# Nanobody Designs Against a HicB Family Protein

The target is a HicB family protein from Streptosporangiaceae, and it may be one domain of the full protein.

Target sequence: MNKTIKYVVTFENGRWVSRCPTGEVEGVGVAASLSQLERDLAEIHAWAWPESTPGVEFTFDLPEEVAGVVAEYSREKELAETHTKRAAELAVRAAKMLTSHWSEPDTARVMGLSKQRVHQLKVSA

Starting nanobody, numbered sequentially along the chain: EVQLVESGGGLVQPGGSLRLSCAASGYVDSIKTMGWYRQAPGKGREFVAAILVNGLAAYADSVKGRFTISRDNSKNTVYLQMNSLRAEDTAVYYCAASPRDDLNYLYWGQGTQVTVSS

Co-folded model of the target and the binder:
């Protein structure tokens, strides 16, 4: 049994519309909100697969006029998250290295952080 | 406080068709999902098909492509069109319904017998 069932979701005439391309659920879901759409799909999943109910996964098929902007935003968001994760890892390494030579206040000044934040990074695993 | 009454069962030859109906009465505004289960002699109750008020539907793999569930919300009635019937479809078919706000409780009908025999 799959852990999730995938749905292609569009926004049509002021409502969200789901289609199941793999055919586990037939028909077109229609709801005013994505939350309601997800609840409707989860209910039919619970009826059909009560022993191991799959989750609901949306893939959005957006209008052409916005699809490019959303794709670009999503790509830039992923890059920002990657850089944030790398910076967090380096902050831990830097705080531990610098506090072996300097005080926590001096380290904070060098790193552009609060003294409290430097301490948190120094003692983290 | 919801009553479900099935009809349309009977005896049919392999390859034949039957149409089951289930009419809900009572507190019907509370119903979101209706569907069908079946139970063959000596076996557990088995999911057949379900349909939400908005038309989303799911089927057991054993009946997909042969059975079609539909509903008429104005009559609070669910239907099961059964085509290409096989001996293995022989069972008591039960209508079931769930309320909009309580997925832990199902209303059940009394069942209708479907027998597929040559």
């Amino acid at each position: 049994m799959n852990k999730t069932i995938k749905y292609v979701v569009t926004f049509e005439n002021g409502r969200w519309v789901s289609r199941c391309p793999t055919g586990e659920v037939e028909g077109v879901g229609v709801a005013a909100s994505l939350s309601q759409l997800e609840r409707d799909l989860a209910e039919i999943h619970a009826w059909a697969w009560p022993e191991s109910t799959p989750g609901v996964e949306f893939t959005f098929d957006l209008p052409e006029e916005v699809a490019g902007v959303v794709a670009e935003y999503s790509r830039e968001k992923e890059l920002a998250e990657t850089h944030t994760k790398r910076a967090a890892e380096l902050a831990v390494r830097a705080a531990k290295m610098l506090t072996s030579h300097w005080s926590e206040p001096d380290t904070a000044r060098v790193m552009g952080l609060s003294k409290q934040r430097v301490h948190q990074l120094k003692v983290s695993a | 406080e919801v009553q479900l009454v099935e009809s349309g069962g009977g005896l049919v030859q392999p390859g034949g068709s039957l149409r089951l109906s289930c009419a809900a009465s009572g507190y019907v505004d509370s119903i979101k999902t209706m569907g069908w289960y079946r139970q063959a002699p000596g076996k557990g109750r088995e999911f057949v098909a379900a349909i939400l008020v908005n038309g989303l539907a799911a089927y057991a793999d054993s009946v997909k492509g042969r059975f079609t569930i539909s509903r008429d919300n104005s009559k609070n009635t669910v239907y099961l069109q059964m085509n290409s019937l096989r001996a293995e479809d022989t069972a008591v078919y039960y209508c079931a319904a769930s309320p909009r706000d309580d997925l832990n409780y199902l209303y059940w009908g009394q069942g209708t017998q479907v027998t597929v025999s040559s």

Every structure and every outcome below is computed, not measured: the verdicts come from how a model rates each predicted interface.

## A57T and Y59W

The starting nanobody is the first reference. Both swaps fall in CDR2. In the reference, A57 pairs backbone to backbone with the target's E26, and Y59 packs against the same residue. Threonine replaces the alanine and tryptophan the tyrosine.

Summed up in a word, the predicted effect of A57T with Y59W is: worse. The reference stands. T57 keeps the backbone pairing and adds a side-chain H-bond to the backbone of E26, while W59 packs on E26 and H-bonds to it. The contacts therefore do not explain the loss; the extra bulk of both side chains may carry a cost they do not show.

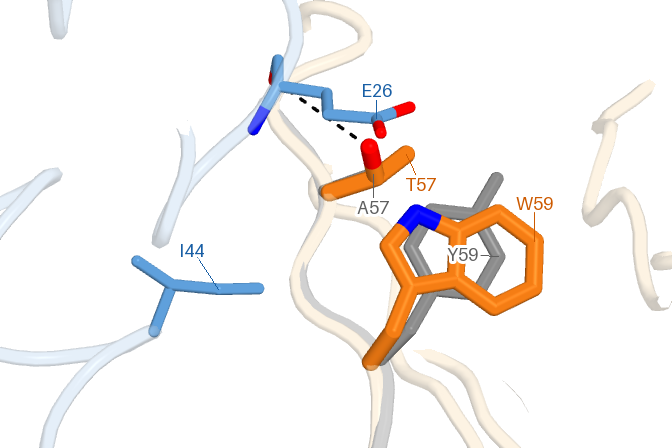
A57T and Y59W near the target's E26 and I44, with the old side chains in gray, the new ones in orange and the target's residues in blue. Only one of the repeated predictions is pictured each time, with dashes for its possible hydrogen bonds; the discussion ignores those that don't recur across predictions.

## N54M and A58F

Two more CDR2 residues change. N54 H-bonds to the target's D40, and A58 rests on I44. Methionine and phenylalanine take their places.

The N54M and A58F design is predicted to show weaker binding than the reference, which is kept. M54 gives up D40 and packs on V30 instead. F58 spreads over E24, V25, I44, A48 and W49. Broader hydrophobic contact does not rescue the design, perhaps because phenylalanine is so much bulkier than the alanine it replaces.

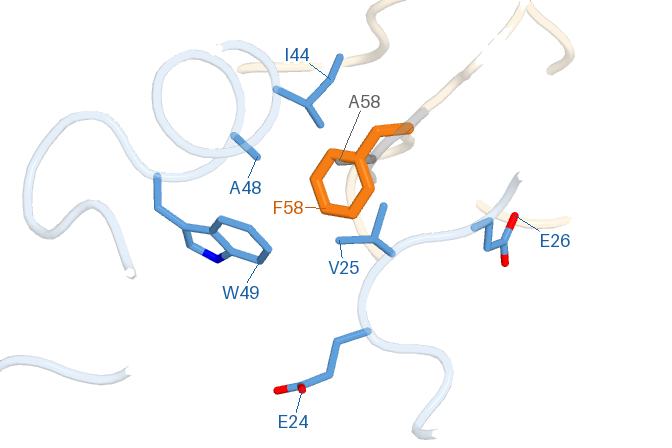
A58F with the target's E24, V25, E26, I44, A48 and W49.

## L56F and Y59W

L56, in CDR2, packs on the target's V25, V28, G29 and L41, and Y59 sits against E26. Here L56 becomes phenylalanine and Y59 becomes tryptophan.

Engineered into the reference, L56F with Y59W is predicted to loosen binding to the target, so the reference does not change. F56 stays in the hydrophobic pocket, trading V25 for G27 and I44, and W59 still packs on E26. Elsewhere, K32 loses its salt bridge with D40, and A57 loses its backbone pairing with E26. The lost backbone pairing is a plausible reason, though the pair does not show which swap causes it.

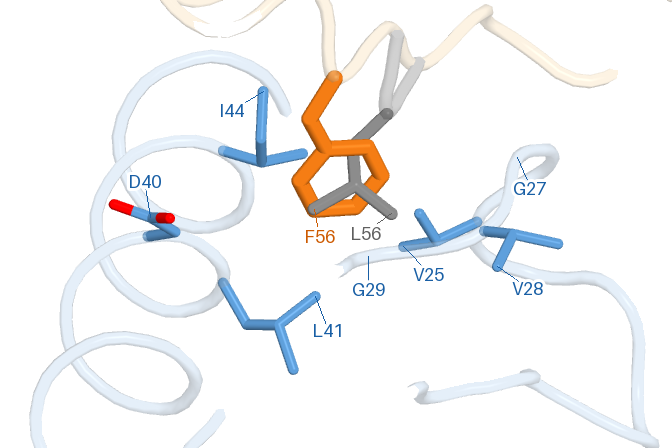
L56F with the target's V25, G27, V28, G29, D40, L41 and I44.

## L56Y and L103Y

Tyrosine is placed at two leucines: L56, in the pocket formed by V25, V28, G29 and L41, and L103 of CDR3, which packs on the target's E43.

For the L56Y and L103Y design, the interface with the target is predicted to bind far worse, and the reference is retained. The model does not settle on a reliable placement, so no new contacts can be read. One possibility is that tyrosine's hydroxyl is poorly suited to the greasy surroundings of position 56.

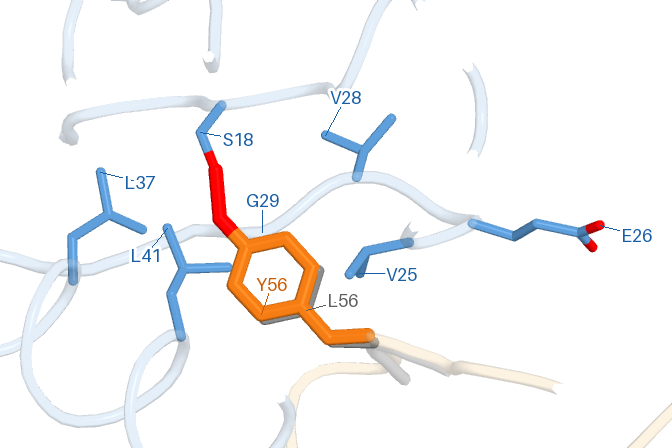
L56Y with the target's S18, V25, E26, V28, G29, L37 and L41.

## A57T and A58S

These neighbours in CDR2 have different roles: A57 pairs with the backbone of the target's E26, and A58 packs on I44. They become threonine and serine.

In the A57T and A58S design, the binder's predicted hold on the target is much weaker, and the reference carries on. Again the modelled placement is too uncertain to interpret. Serine is more polar than alanine and may suit a contact with I44 less well, but the two swaps cannot be separated.

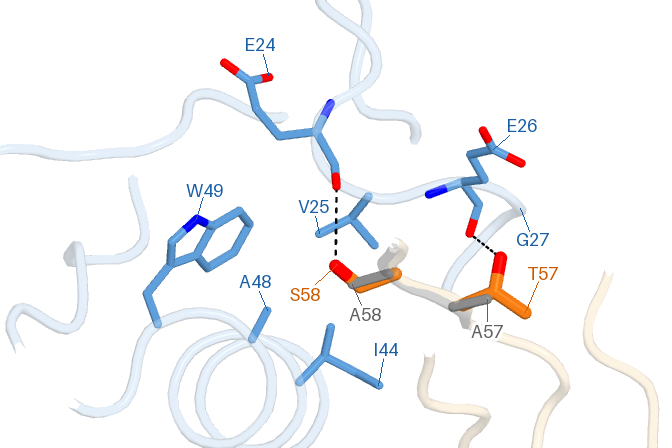
A58S and A57T with the target's E24, V25, E26, G27, I44, A48 and W49.

## T33L and A57K

T33, in CDR1, H-bonds to the target's E43 and packs on W47, while A57 pairs with E26. Leucine goes in at 33 and lysine at 57.

In a word, the predicted result of T33L with A57K is: worse. The reference remains in place. L33 still packs on W47 but cannot H-bond to E43, and S98 loses its contacts with both residues. K57 keeps the backbone pairing yet forms no salt bridge with E26. The lost polar contacts at E43 are the likeliest reason.

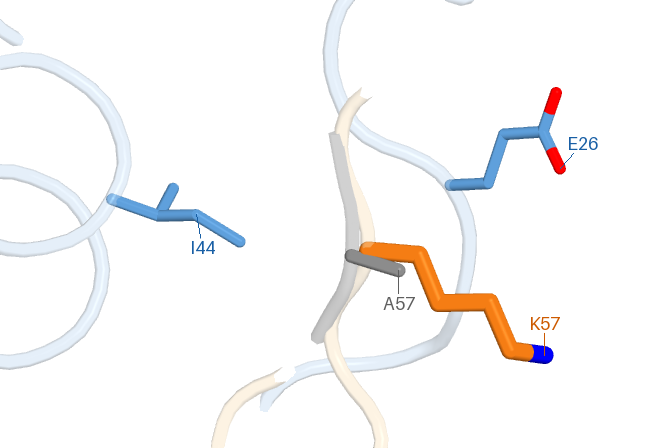
A57K with the target's E26 and I44.

## A57S and A96G

A57 returns, this time as serine, together with a CDR3 swap: A96, which packs on the target's W47, becomes glycine.

The A57S and A96G design is expected to show stronger binding than the reference, and it becomes the new reference. S57 keeps the backbone pairing with E26, and G96 makes only slight contact with W47. Y37 gains an H-bond to the backbone of W47, but the same gain accompanied several weaker designs, so it explains little. Both new side chains are small, which may ease the fit; the contacts do not settle the matter.

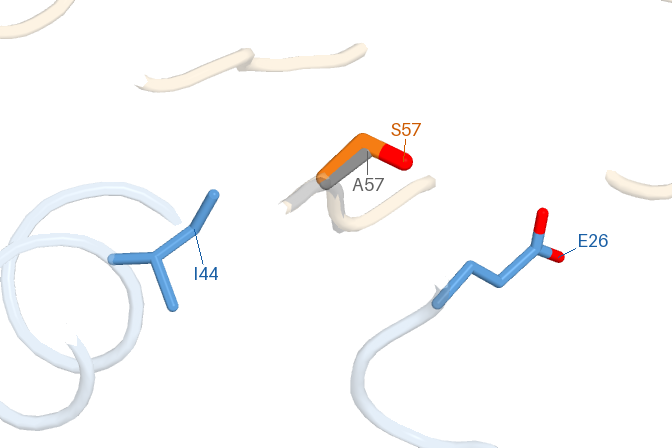
A57S with the target's E26 and I44.

## K32S and L106R

K32, in CDR1, packs on the target's D40 and E43 and forms salt bridges with both. L106, in CDR3, packs on W47. The swaps put serine at 32 and arginine at 106.

Engineered into the reference, K32S with L106R is predicted to tighten binding to the target, and this design takes over as the reference. S32 replaces the salt bridges with an H-bond to E43, and the backbone of T33 also bonds to E43. R106 packs on W47 and H-bonds to the backbone of A46. A positively charged side chain may suit the aromatic face of W47 better than leucine does, though the pair is untested apart.

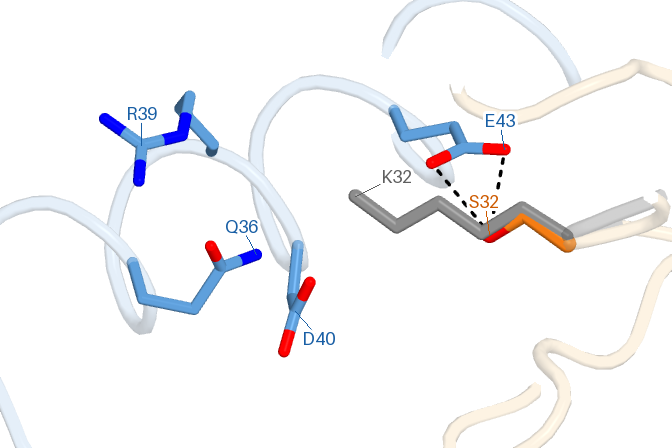
K32S with the target's Q36, R39, D40 and E43.

## L52H and L103M

L52, in CDR2, packs on the target's D40 and I44. L103, in CDR3, has no steady contact with the target in the current reference. They become histidine and methionine.

For the L52H and L103M design, the interface with the target is predicted to bind better, and it becomes the reference. H52 packs on D40, E43 and I44 and H-bonds to E43, while M103 packs on A42 and E43. T33 loses its backbone H-bond to E43. Histidine's polar ring probably suits a site with two acidic residues better than leucine, but M103 may contribute as well.

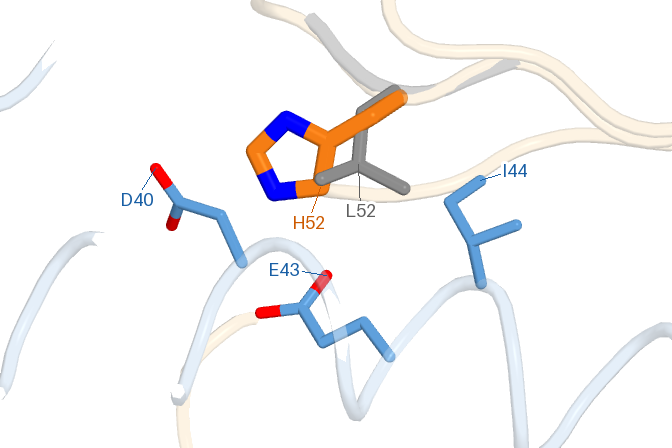
L52H with the target's D40, E43 and I44.

## L56F and R100Y

L56 now also touches the target's D40, besides V25, V28, G29 and L41. R100, in CDR3, only grazes E43. Phenylalanine and tyrosine replace them.

In the L56F and R100Y design, the binder's hold on the target is predicted to be essentially unchanged, so the reference is kept. F56 retains all of L56's contacts and adds G27 and I44, whereas Y100 finds no lasting contact. H52 loses its H-bond to E43 and its packing there, so gains and losses may cancel.

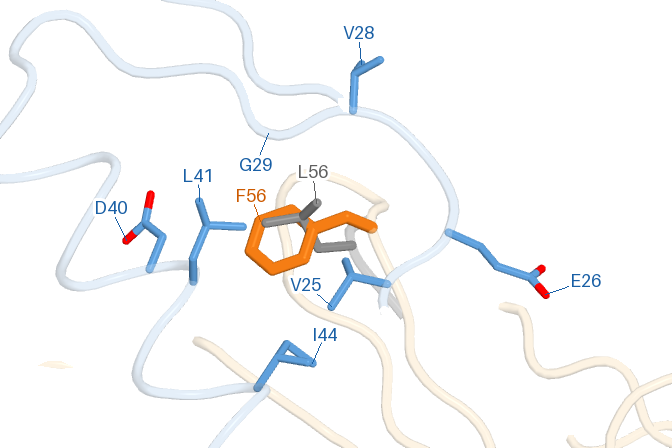
L56F with the target's V25, E26, V28, G29, D40, L41 and I44.

## G96A and R106Y

Two CDR3 positions are revisited. G96 barely meets the target's W47; R106 packs on W47 and bonds to the backbone of A46. Alanine and tyrosine go in.

Summed up in a word, the forecast for G96A with R106Y is: worse. The reference stays. A96 packs on W47, and Y106 both packs on and H-bonds to W47, but M103 lets go of A42. Tyrosine lacks arginine's positive charge, which may matter beside W47, although the return to alanine could also contribute.

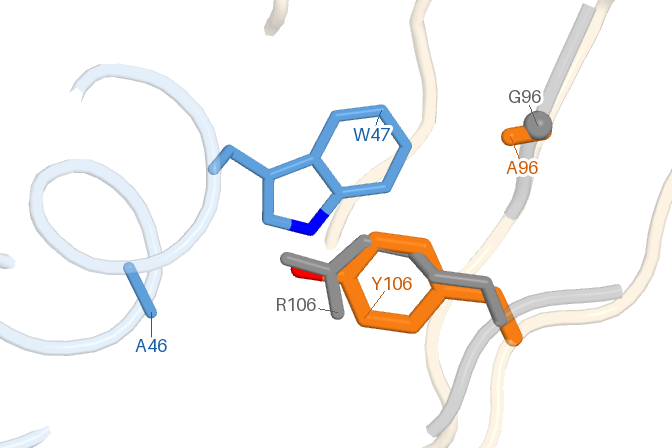
R106Y and G96A with the target's A46 and W47.

## A50L and H52Y

A50, in CDR2, packs on the target's W47. H52 packs on D40, E43 and I44 and H-bonds to E43. Leucine and tyrosine, both larger, are substituted.

The A50L and H52Y design is predicted to show far weaker binding than the reference, which is unchanged. L50 reaches I44, W47 and A48, and Y52 H-bonds to both D40 and E43. However, N54 loses its H-bond to D40, and L56 loses L41. Added bulk at two nearby positions probably disturbs the rest of CDR2.

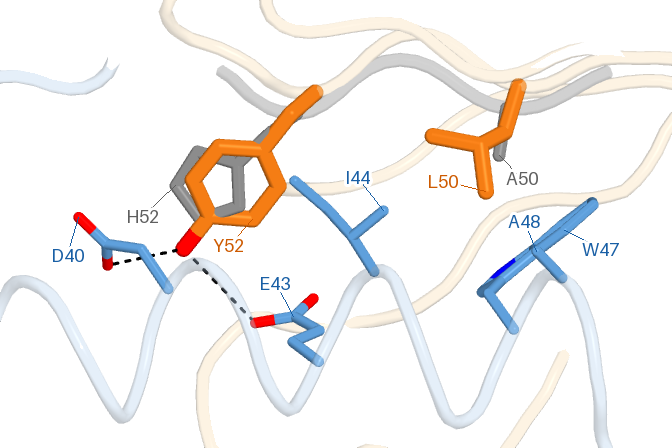
H52Y and A50L with the target's D40, E43, I44, W47 and A48.

## N54G and R106K

N54 H-bonds to the target's D40, and R106 bonds to the backbone of A46 while packing on W47. Glycine and lysine replace them.

Engineered into the reference, N54G with R106K is predicted to preserve binding to the target, and the reference is kept. G54 makes no steady contact, and K106 packs on W47 without the H-bond to A46. Lysine keeps arginine's positive charge, which may be why the change is tolerated.

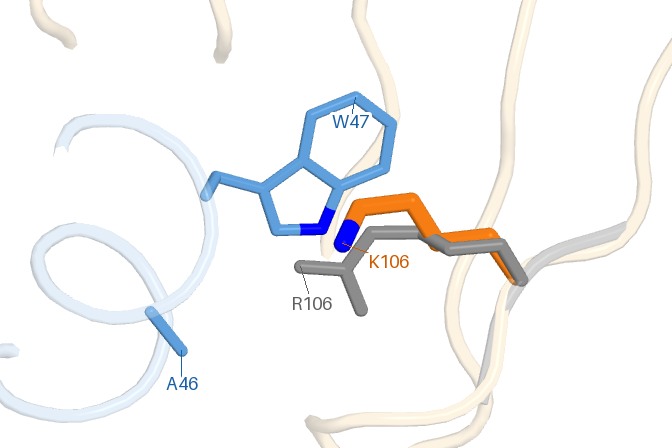
R106K with the target's A46 and W47.

## N54S and L56F

N54, bonded to the target's D40, becomes serine, and L56, in its hydrophobic pocket, becomes phenylalanine.

For the N54S and L56F design, the interface with the target is predicted to bind about as well as before, and the reference holds. S54 makes only faint contact with V30 and D40. F56 again keeps the leucine's contacts and adds G27 and I44, while H52 loses its H-bond to E43. Phenylalanine is hydrophobic like leucine, which probably explains why the pocket accepts it.

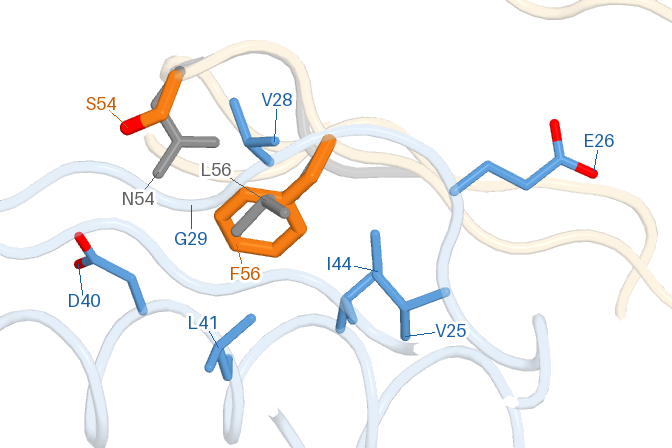
L56F and N54S with the target's V25, E26, V28, G29, D40, L41 and I44.

## T33D and S98Q

T33 H-bonds to the target's E43 and packs on W47; S98, in CDR3, H-bonds to W47 and packs on it. Aspartate and glutamine are introduced.

In the T33D and S98Q design, the binder's predicted hold on the target is weaker, and the reference remains. D33 packs on I44 and W47 but no longer bonds to E43. Q98 reaches the backbone of E43, and R100 forms a salt bridge with D40, yet S32 loses its bond to E43. Repulsion between D33 and the like-charged E43 is a likely cause.

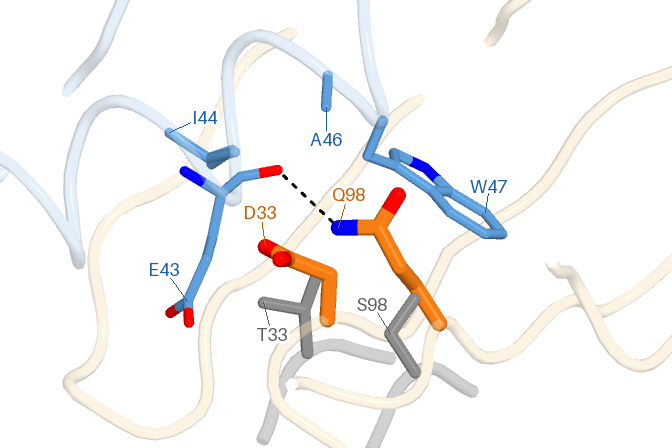
T33D and S98Q with the target's E43, I44, A46 and W47.

## G35L and S98I

G35, in CDR1, barely meets the target's W47, and S98 bonds to and packs on the same residue. They become leucine and isoleucine.

In a word, the predicted effect of G35L with S98I is: worse, and by a wide margin. The reference is retained. The model gives no dependable placement, so there are no contacts to compare. Both swaps add bulk close to W47, where there may be little room.

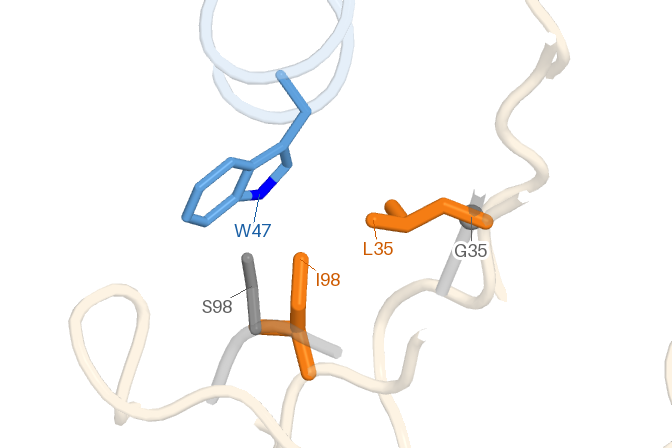
S98I and G35L with the target's W47.

## G35R and R106K

Position 35 changes again, from glycine to arginine, and R106, which packs on the target's W47 and bonds to the backbone of A46, becomes lysine.

The G35R and R106K design is expected to show far weaker binding than the reference, which is not replaced. The placement is once more unreliable. Since R106K came at no predicted cost alongside N54G, the bulky arginine at 35 is the likelier culprit.

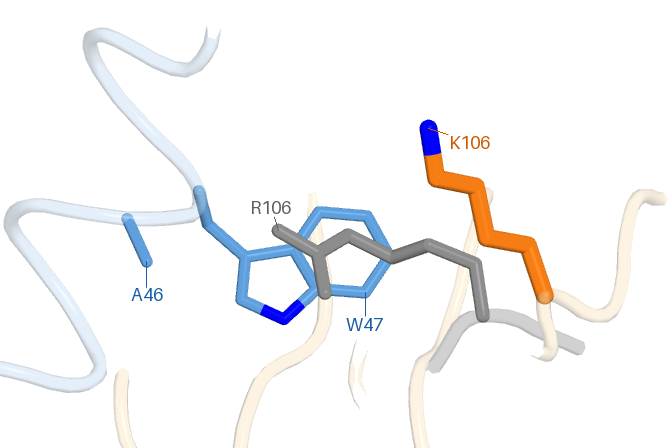
R106K with the target's A46 and W47.

## The best design

The best predicted design is the reference set by L52H and L103M, which also carries A57S, A96G, K32S and L106R. It is predicted to bind far better than the starting nanobody.

Final sequence: EVQLVESGGGLVQPGGSLRLSCAASGYVDSISTMGWYRQAPGKGREFVAAIHVNGLSAYADSVKGRFTISRDNSKNTVYLQMNSLRAEDTAVYYCGASPRDDMNYRYWGQGTQVTVSS

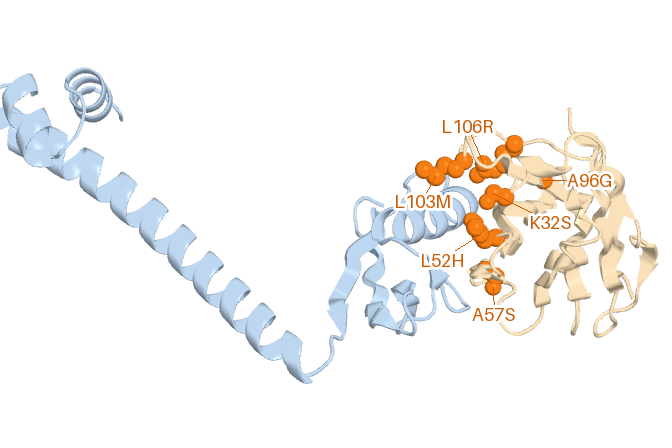
The whole final complex, with the target in pale blue, the binder in pale orange and the side chains that differ from the start as orange spheres.

## What this target wants from a binder

The predictions favor a binder that meets two features of the target: the acidic and aromatic helix face around D40, E43, I44 and W47, and the loop and strand from V25 to G29.

Against the helix, position 33 appears to want a small, polar, uncharged residue: threonine bonds to E43, and both leucine and aspartate appear in weaker designs. Histidine at 52 belongs to the best design, while tyrosine there, paired with A50L, is predicted to do far worse. Position 106 seems to favor a positive charge on W47, with lysine a workable alternative to arginine. Position 54 is forgiving, since glycine and serine each pass without predicted loss, though methionine came with a weaker design.

Against the loop, position 56 seems to want a purely hydrophobic side chain. Leucine and phenylalanine both serve in the current best background, whereas tyrosine appears in a design predicted to do far worse. Position 57 is best kept small: serine is in the best design, while threonine and lysine occur only in weaker ones. Tryptophan at 59 also appears only in weaker designs.

The main things to avoid are bulk at 35, negative charge facing E43, and larger side chains added simply to gain contact. Several designs here touch more of the target and are still predicted to bind less well. Because the swaps came in pairs, most of these preferences remain provisional.